# Designing a minibinder against an ACT domain-containing protein

The target is an ACT domain-containing protein from Pseudomonadota.

Target sequence: MPAISNLPTLLAAMAPVLRPGVFVFCEMPELDGPTLAELSPVVVVQEGEAVTVVVSQDVAVAHGLTFGPAMRMISLTVHSALEAVGLTAAFATALAEAGVGANVVAGSRHDHIFVPEHQAEEAMTALKALQARSRG

Starting binder sequence: STLREELLQEAEEAVQRVLNILELAKKVKTKRFKKIVERGLETGDLEEYNRNMEDLKERIQRVKDELQNYLESEGEKIAARIAQ

Co-folded model of the target and the binder:
Amino acid sequence: MPAISNLPTLLAAMAPVLRPGVFVFCEMPELDGPTLAELSPVVVVQEGEAVTVVVSQDVAVAHGLTFGPAMRMISLTVHSALEAVGLTAAFATALAEAGVGANVVAGSRHDHIFVPEHQAEEAMTALKALQARSRG
Amino acid sequence: STLREELLQEAEEAVQRVLNILELAKKVKTKRFKKIVERGLETGDLEEYNRNMEDLKERIQRVKDELQNYLESEGEKIAARIAQ
Repeated sequence: MPAISNLPTLLAAMAPVLRPGVFVFCEMPELDGPTLAELSPVVVVQEGEAVTVVVSQDVAVAHGLTFGPAMRMISLTVHSALEAVGLTAAFATALAEAGVGANVVAGSRHDHIFVPEHQAEEAMTALKALQARSRG
Repeated sequence: STLREELLQEAEEAVQRVLNILELAKKVKTKRFKKIVERGLETGDLEEYNRNMEDLKERIQRVKDELQNYLESEGEKIAARIAQ
């Protein structure tokens, strides 16, 4: 199936999944290939002066990294086109109205959202409600 | 009875998590130390070697601190439920 770009279709088919595990954001001055393999990050962002990695909390602790707050990862299972308009705005707005901070990462197939661990249930409820009202 | 079972399970899980993290840390820090030695032998750069050793020490200290903090936090949660 080709990627979907129609916003009403995306919202109705958006099926949020709360992934297992706790993740943290770490800033590293550099990241070499062997370290990348050992950390197995779910996200890597080269920022020029530093590298941001998102890794499981237990891995970050075992490596002795400094890291930010504990996060949970929510994936939207709908296959969204990168050029689609409005999907990010819709779910970020829904999360903001629920008081949940959202840290969004677009993948080639799916959007992923990192939220504070203590707000994961509220985030899932908000996203499911957004999907439900878009179906109706 | 259900509270007792929950608290004992939580205690067991906390210790198991610490042991799993320590096992990974041992592997990671052993590998890192060996790499620091190999690089030092390759380059002869003692300033780089000393910096890398200091970084390794700092990372090991952070492992210790995080695991201690984790156990203290879990112990406090359990203590609060015992005091009820």

All structures and outcomes here come from computation, and none has been measured in an experiment.

## The helices facing target Ala62 and His63

The first mutant carries A25V and K35Y on the binder's first helix, and its predicted binding is weaker. Val25 rests against target Ala62, as the alanine did, while Tyr35 gives up the lysine's salt bridge to target Glu38 and finds no new partner. Binder Lys31 also loses its bridge to Glu38, and binder Ile21 and Leu67 each shed a hydrophobic contact. Either crowding or the lost charge pairing could be responsible. The starting design remains the incumbent, the best so far and the parent of the next mutant.

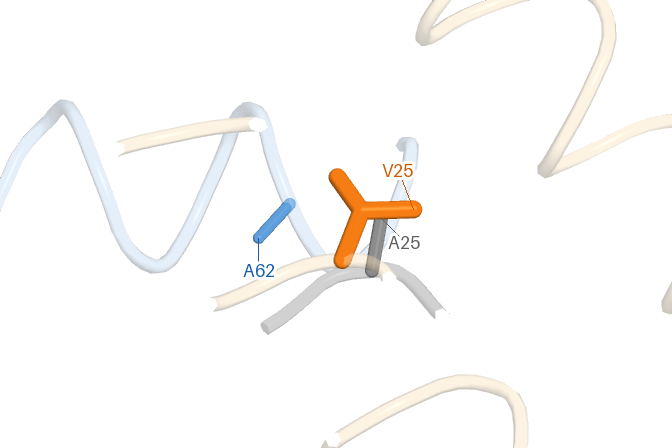
A25V beside target Ala62, with the old side chain in gray, the new one in orange and target residues in blue. In every panel, a dashed line is a polar contact in that particular model; a bond that most other predictions lack is treated as absent in the text.

V28I with D55E produces a large predicted loss. In the incumbent, binder Val28 lies against target His63, and binder Asp55 has no lasting contact. The mutant cannot be placed reliably on the target, and the old contacts do not explain why such conservative substitutions cost so much.

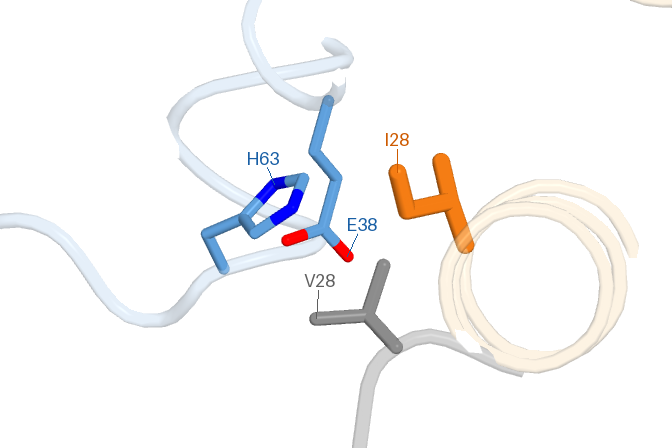
V28I with target Glu38 and His63.

With A25S and V63A, predicted affinity is higher. Ser25 keeps the contact with target Ala62 and adds a hydrogen bond to its backbone. On the second helix, binder Val63 leaned on that same alanine, whereas Ala63 only grazes target Val61 and Gly64. Binder Lys29 shifts its backbone hydrogen bond from target His63 to Ala62, and binder Arg59 picks one up at His63. The hydroxyl, the reduced bulk or both may help the binder settle against the exposed main chain. This mutant becomes the incumbent.

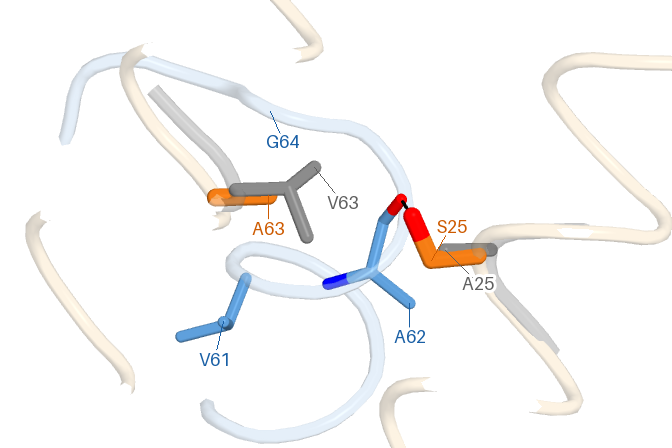
V63A and A25S around target Val61, Ala62 and Gly64.

Introducing R17K and L24K lowers predicted affinity. Binder Arg17 forms a salt bridge with target Asp58, which Lys17 scarcely reaches. Lys24 still meets target Ala62, as the leucine did, but brings a charge to a nonpolar contact. Both are plausible costs, and neither substitution is kept.

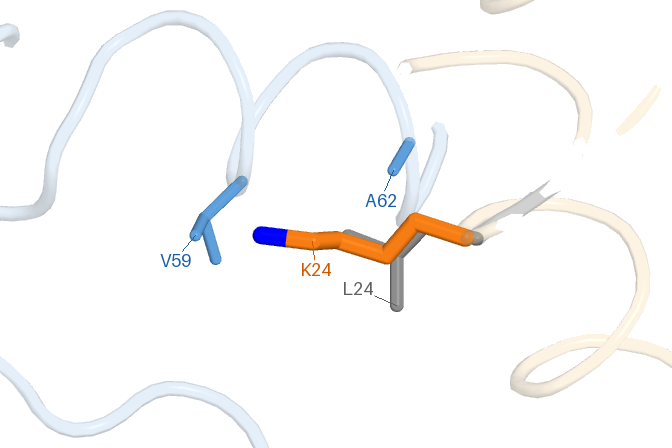
L24K next to target Val59 and Ala62.

## Around target Val61 and the Gly64 loop

R59Y and L67Y, both on the second helix, make predicted binding much weaker. Binder Arg59 normally lies over target Gly64 and hydrogen-bonds to the His63 backbone, while binder Leu67 covers target Val61. No dependable complex emerges with the tyrosines, perhaps because one or both rigid rings cannot be accommodated.

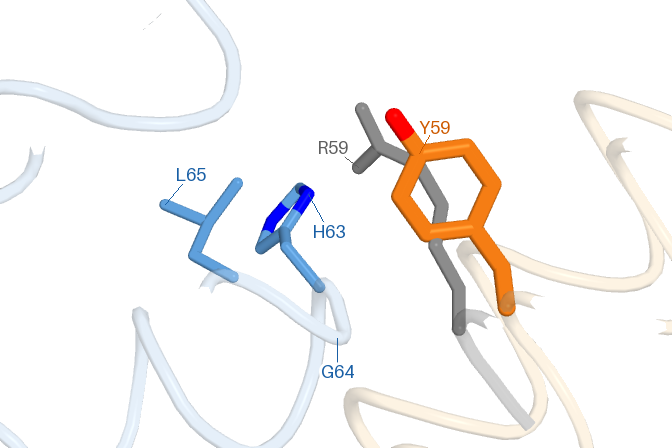
R59Y with target His63, Gly64 and Leu65.

Pairing I21T with R59K gives a large predicted loss, and the binding mode becomes uncertain. Binder Ile21 spans target Asp58, Val61 and Ala62, a surface that the smaller, more polar threonine would cover less well. Lysine retains the charge at binder position 59, so Thr21 is the likelier culprit, though it is not tested alone.

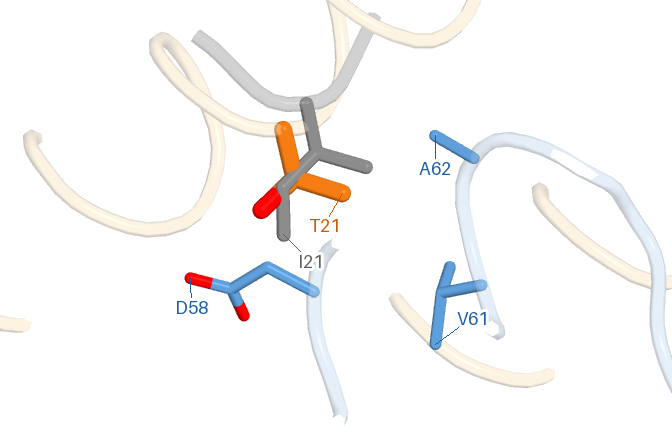
I21T facing target Asp58, Val61 and Ala62.

For R62Y with E66T, predicted affinity is far lower, with no trustworthy placement on the target. The incumbent's Arg62 lies along target Gly64 and hydrogen-bonds to its backbone, and its Glu66 reaches target Val61 and Phe67. Tyrosine may be unable to reproduce the arginine's bond, and threonine is short, β-branched and less comfortable in a helix.

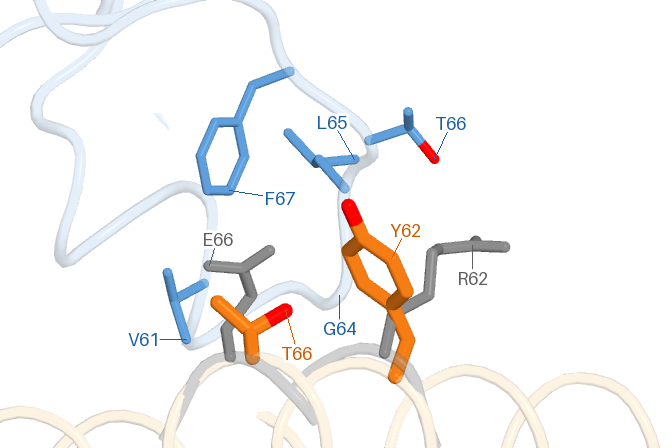
R62Y and E66T near target Val61, Gly64, Thr66 and Phe67.

## The end of the target helix and its flanks

S25E on its own causes a large predicted loss and leaves the binder without a well-defined position. Binder Ser25 sits directly against target Ala62 and donates a hydrogen bond to its backbone. Glutamate cannot do that, and it would bring bulk and negative charge to the carbonyl-rich end of a helix. The site appears to suit a small, neutral residue.

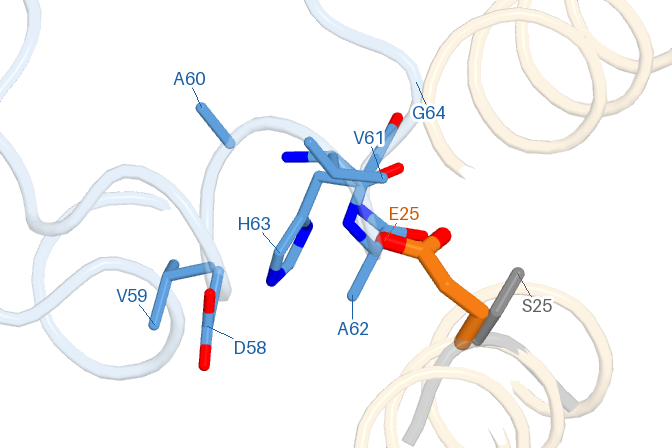
S25E laid onto the earlier design's pose, beside target residues Asp58 through Gly64.

When V28S and R62S are combined, predicted binding is again far weaker. The substitutions remove the valine that meets target His63 and the arginine that bonds to target Gly64. Serine is probably too short for either job, but the modelled complex is too uncertain to show which matters more.

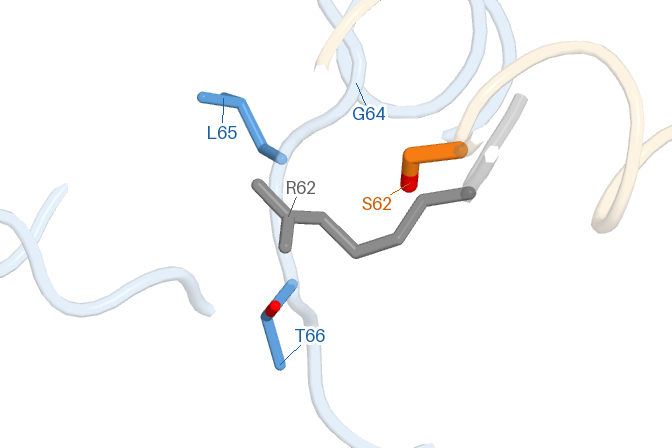
R62S with target Gly64, Leu65 and Thr66.

A63G with E66Q leaves predicted affinity about the same. Binder Gly63, like the alanine, only skims the target. Gln66 keeps the contacts with target Val61 and Phe67 and adds a hydrogen bond to the Leu65 backbone. Binder Arg17 also gains a bond to target Gln57, and binder Arg62 touches target Thr66. Glycine's poor helix propensity may offset these additions, and the incumbent stays.

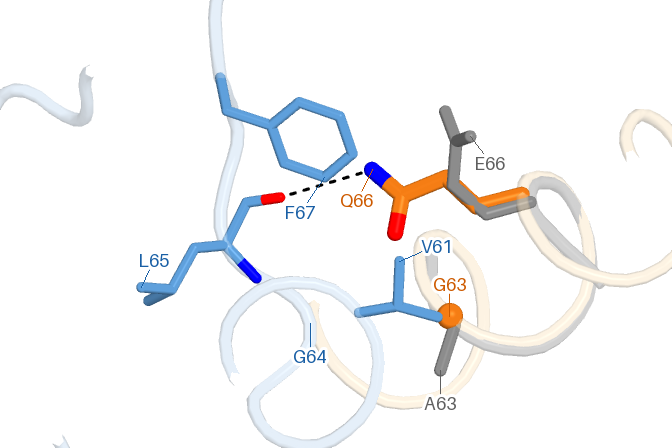
E66Q and A63G with target Val61, Gly64, Leu65 and Phe67.

The single substitution R17Q yields a predicted loss. Glutamine still hydrogen-bonds to target Asp58, but the salt bridge is gone. Together with the earlier lysine, this suggests that the aspartate is best served by arginine's combination of charge and reach.

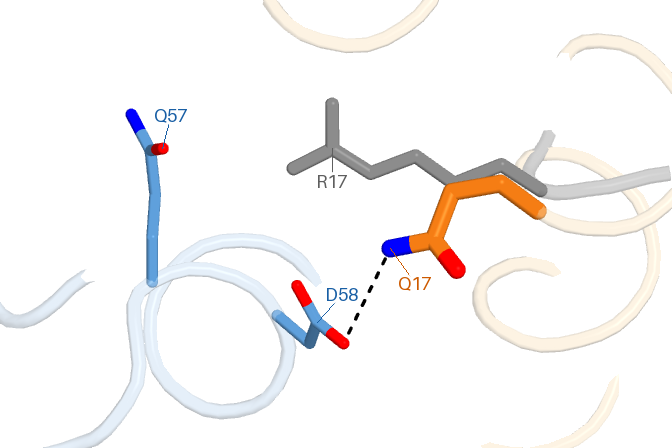
R17Q opposite target Gln57 and Asp58.

K29M brings a predicted gain. Binder Lys29 was hydrogen-bonded to the backbone of target Ala62, whereas Met29 lies against target His63, and binder Lys31 now rests on target Glu38. A flexible, nonpolar side chain against the histidine seems to be worth more than a lysine hydrogen bond that must compete with water. Met29 joins the incumbent.

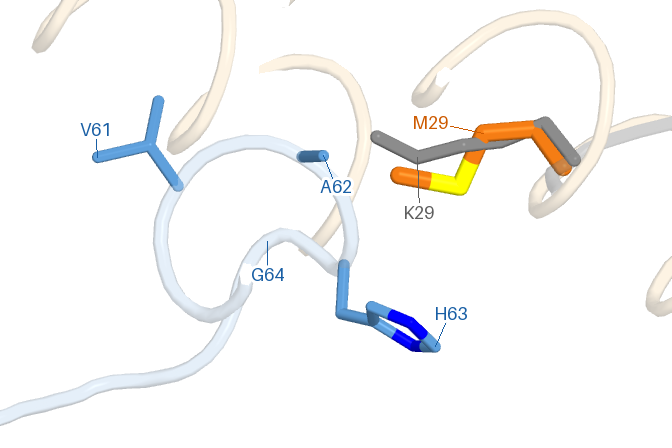
K29M with target Val61, Ala62, His63 and Gly64.

With L24E and R59P, predicted affinity falls steeply and no reliable complex is found. Glutamate puts a charge where binder Leu24 covered target Val59 and Ala62. Proline removes the arginine's bond to the target His63 backbone and is likely to distort the binder's second helix. Either could be enough.

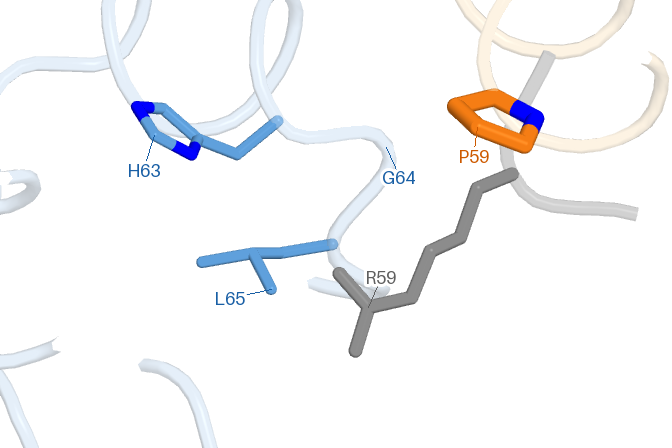
R59P near target His63, Gly64 and Leu65.

## The patch at target Phe67 and the neighbouring contacts

G40A and E66F together strengthen predicted binding. Phe66 keeps the glutamate's contacts with target Val61 and Phe67 and extends to Gln57, and binder Ala63 now sits against Val61, although binder Lys31 eases away from target Glu38. An aromatic ring should suit this largely hydrophobic patch better than a carboxylate. Binder position 40 makes no steady contact before or after, but alanine may stabilize the helix, so the credit cannot be divided. Both substitutions are carried forward.

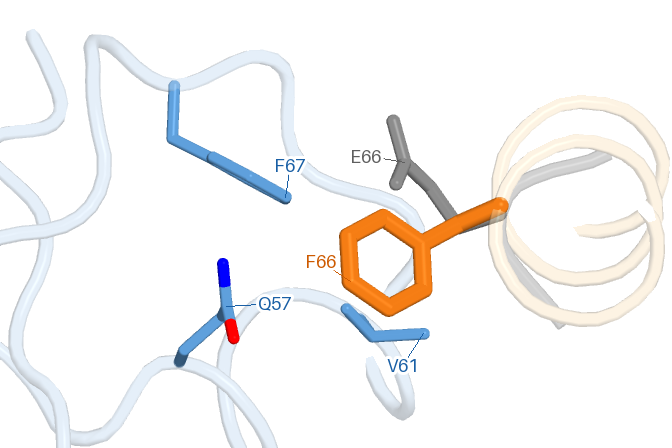
E66F among target Gln57, Val61 and Phe67.

Next come R62F and F66I, for which predicted binding is much weaker. Binder Phe62 spreads along the target loop from Gly64 to Phe67 but loses the arginine's backbone hydrogen bond. Ile66 retains only target Val61, letting go of Gln57 and Phe67. Broader contact with the loop apparently does not make up for what the pair gives away.

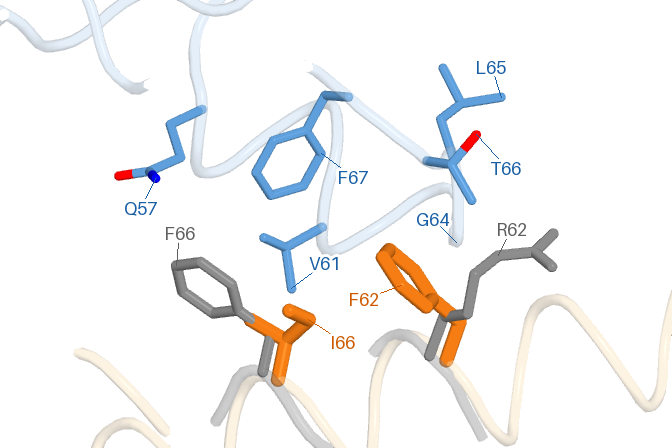
R62F and F66I with target Gln57, Val61 and the loop from Gly64 to Phe67.

R59A makes no appreciable difference to predicted affinity, and the incumbent is retained. Alanine still touches target Gly64, while the hydrogen bond to the target His63 backbone disappears. That bond thus seems dispensable. The earlier losses involving binder position 59 more likely reflect the residue introduced or the accompanying substitution.

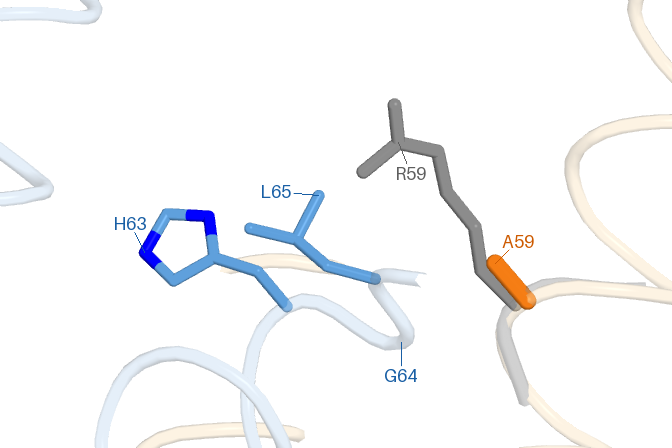
R59A beside target His63, Gly64 and Leu65.

F66L alone lowers predicted affinity. Leucine holds on to target Val61 and Phe67 but falls short of Gln57, and binder Ala63 slips off Val61. Renewed contact between binder Lys31 and target Glu38 does not compensate. Hydrophobicity is only part of the preference here, and the ring's size and flat face probably matter too.

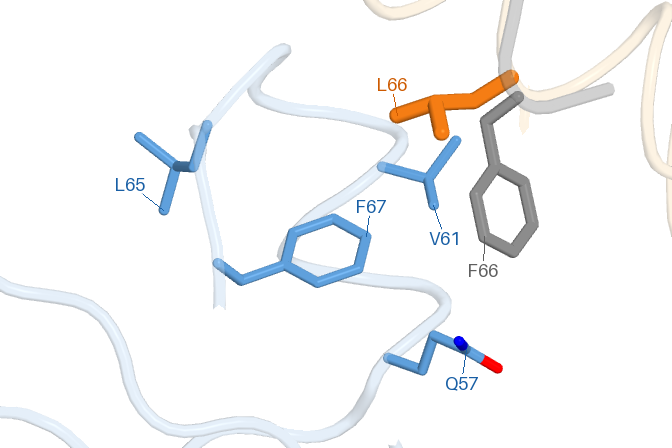
F66L with target Gln57, Val61, Leu65 and Phe67.

V28I with F33L leaves predicted binding essentially unchanged, so neither is adopted. Ile28 keeps the valine's contact with target His63 and also touches Ala62, while binder position 33 has no persistent contact with either side chain. Isoleucine can therefore fit, which suggests that the earlier V28I result owed something to D55E or to the different background.

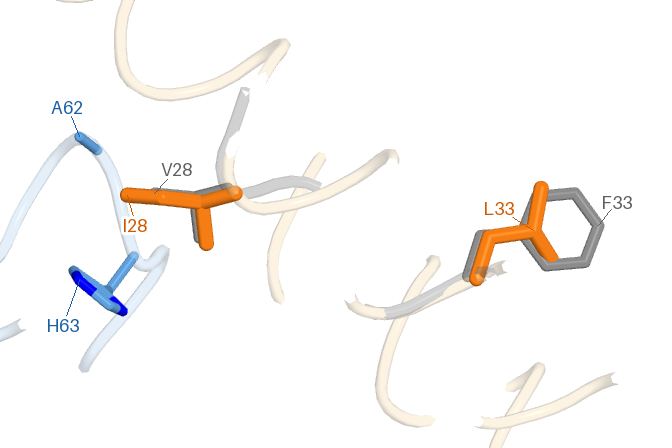
V28I and F33L, shown with target Ala62 and His63.

## What the target wants from a binder

The best design carries A25S, K29M, G40A, V63A and E66F. Its predicted binding is far stronger than that of the starting design, and its interface is modelled with confidence.

Final binder sequence: STLREELLQEAEEAVQRVLNILELSKKVMTKRFKKIVERALETGDLEEYNRNMEDLKERIQRAKDFLQNYLESEGEKIAARIAQ

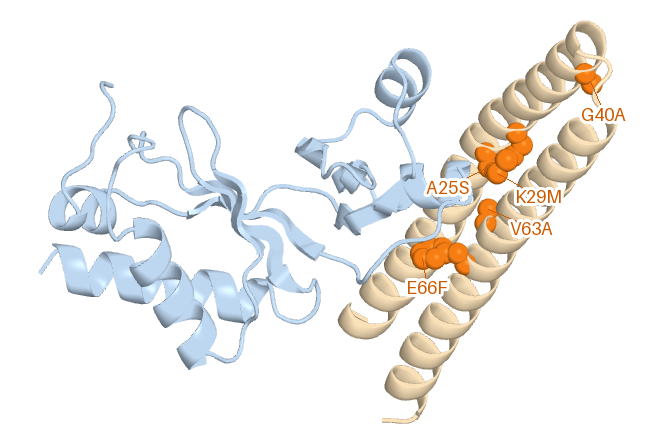
The final complex, with the target in pale blue, the binder in pale orange and the side chains that differ from the start as orange spheres.

The predictions favor a close, mostly nonpolar fit around the target helix from Gln57 to His63. Binder Ile21, Leu24 and Leu67 cover target Val59, Val61 and Ala62, though these binder positions were only varied in pairs. Target His63 is suited by methionine at binder position 29 and valine or isoleucine at 28. The patch formed by target Gln57, Val61 and Phe67 prefers phenylalanine to leucine at binder position 66. Where the chains come closest, small residues are favored, with serine at binder position 25 bonding to the target Ala62 backbone and alanine at 63.

Among the polar contacts, the predictions most clearly favor binder Arg17, paired with target Asp58 and Gln57. Binder Arg62 at the target Gly64 backbone also looks worth keeping, since every mutant lacking it fares far worse, although each carries another substitution. Binder Lys31 supplies a salt bridge to target Glu38, while binder Arg59 can give way to alanine.

The predictions argue against glutamate at binder position 25, a neutral amide at 17 and a smaller aliphatic residue at 66. More tentatively, they discourage polar or charged residues at binder positions 21 and 24, and proline or additional tyrosines along the contact face of the second helix.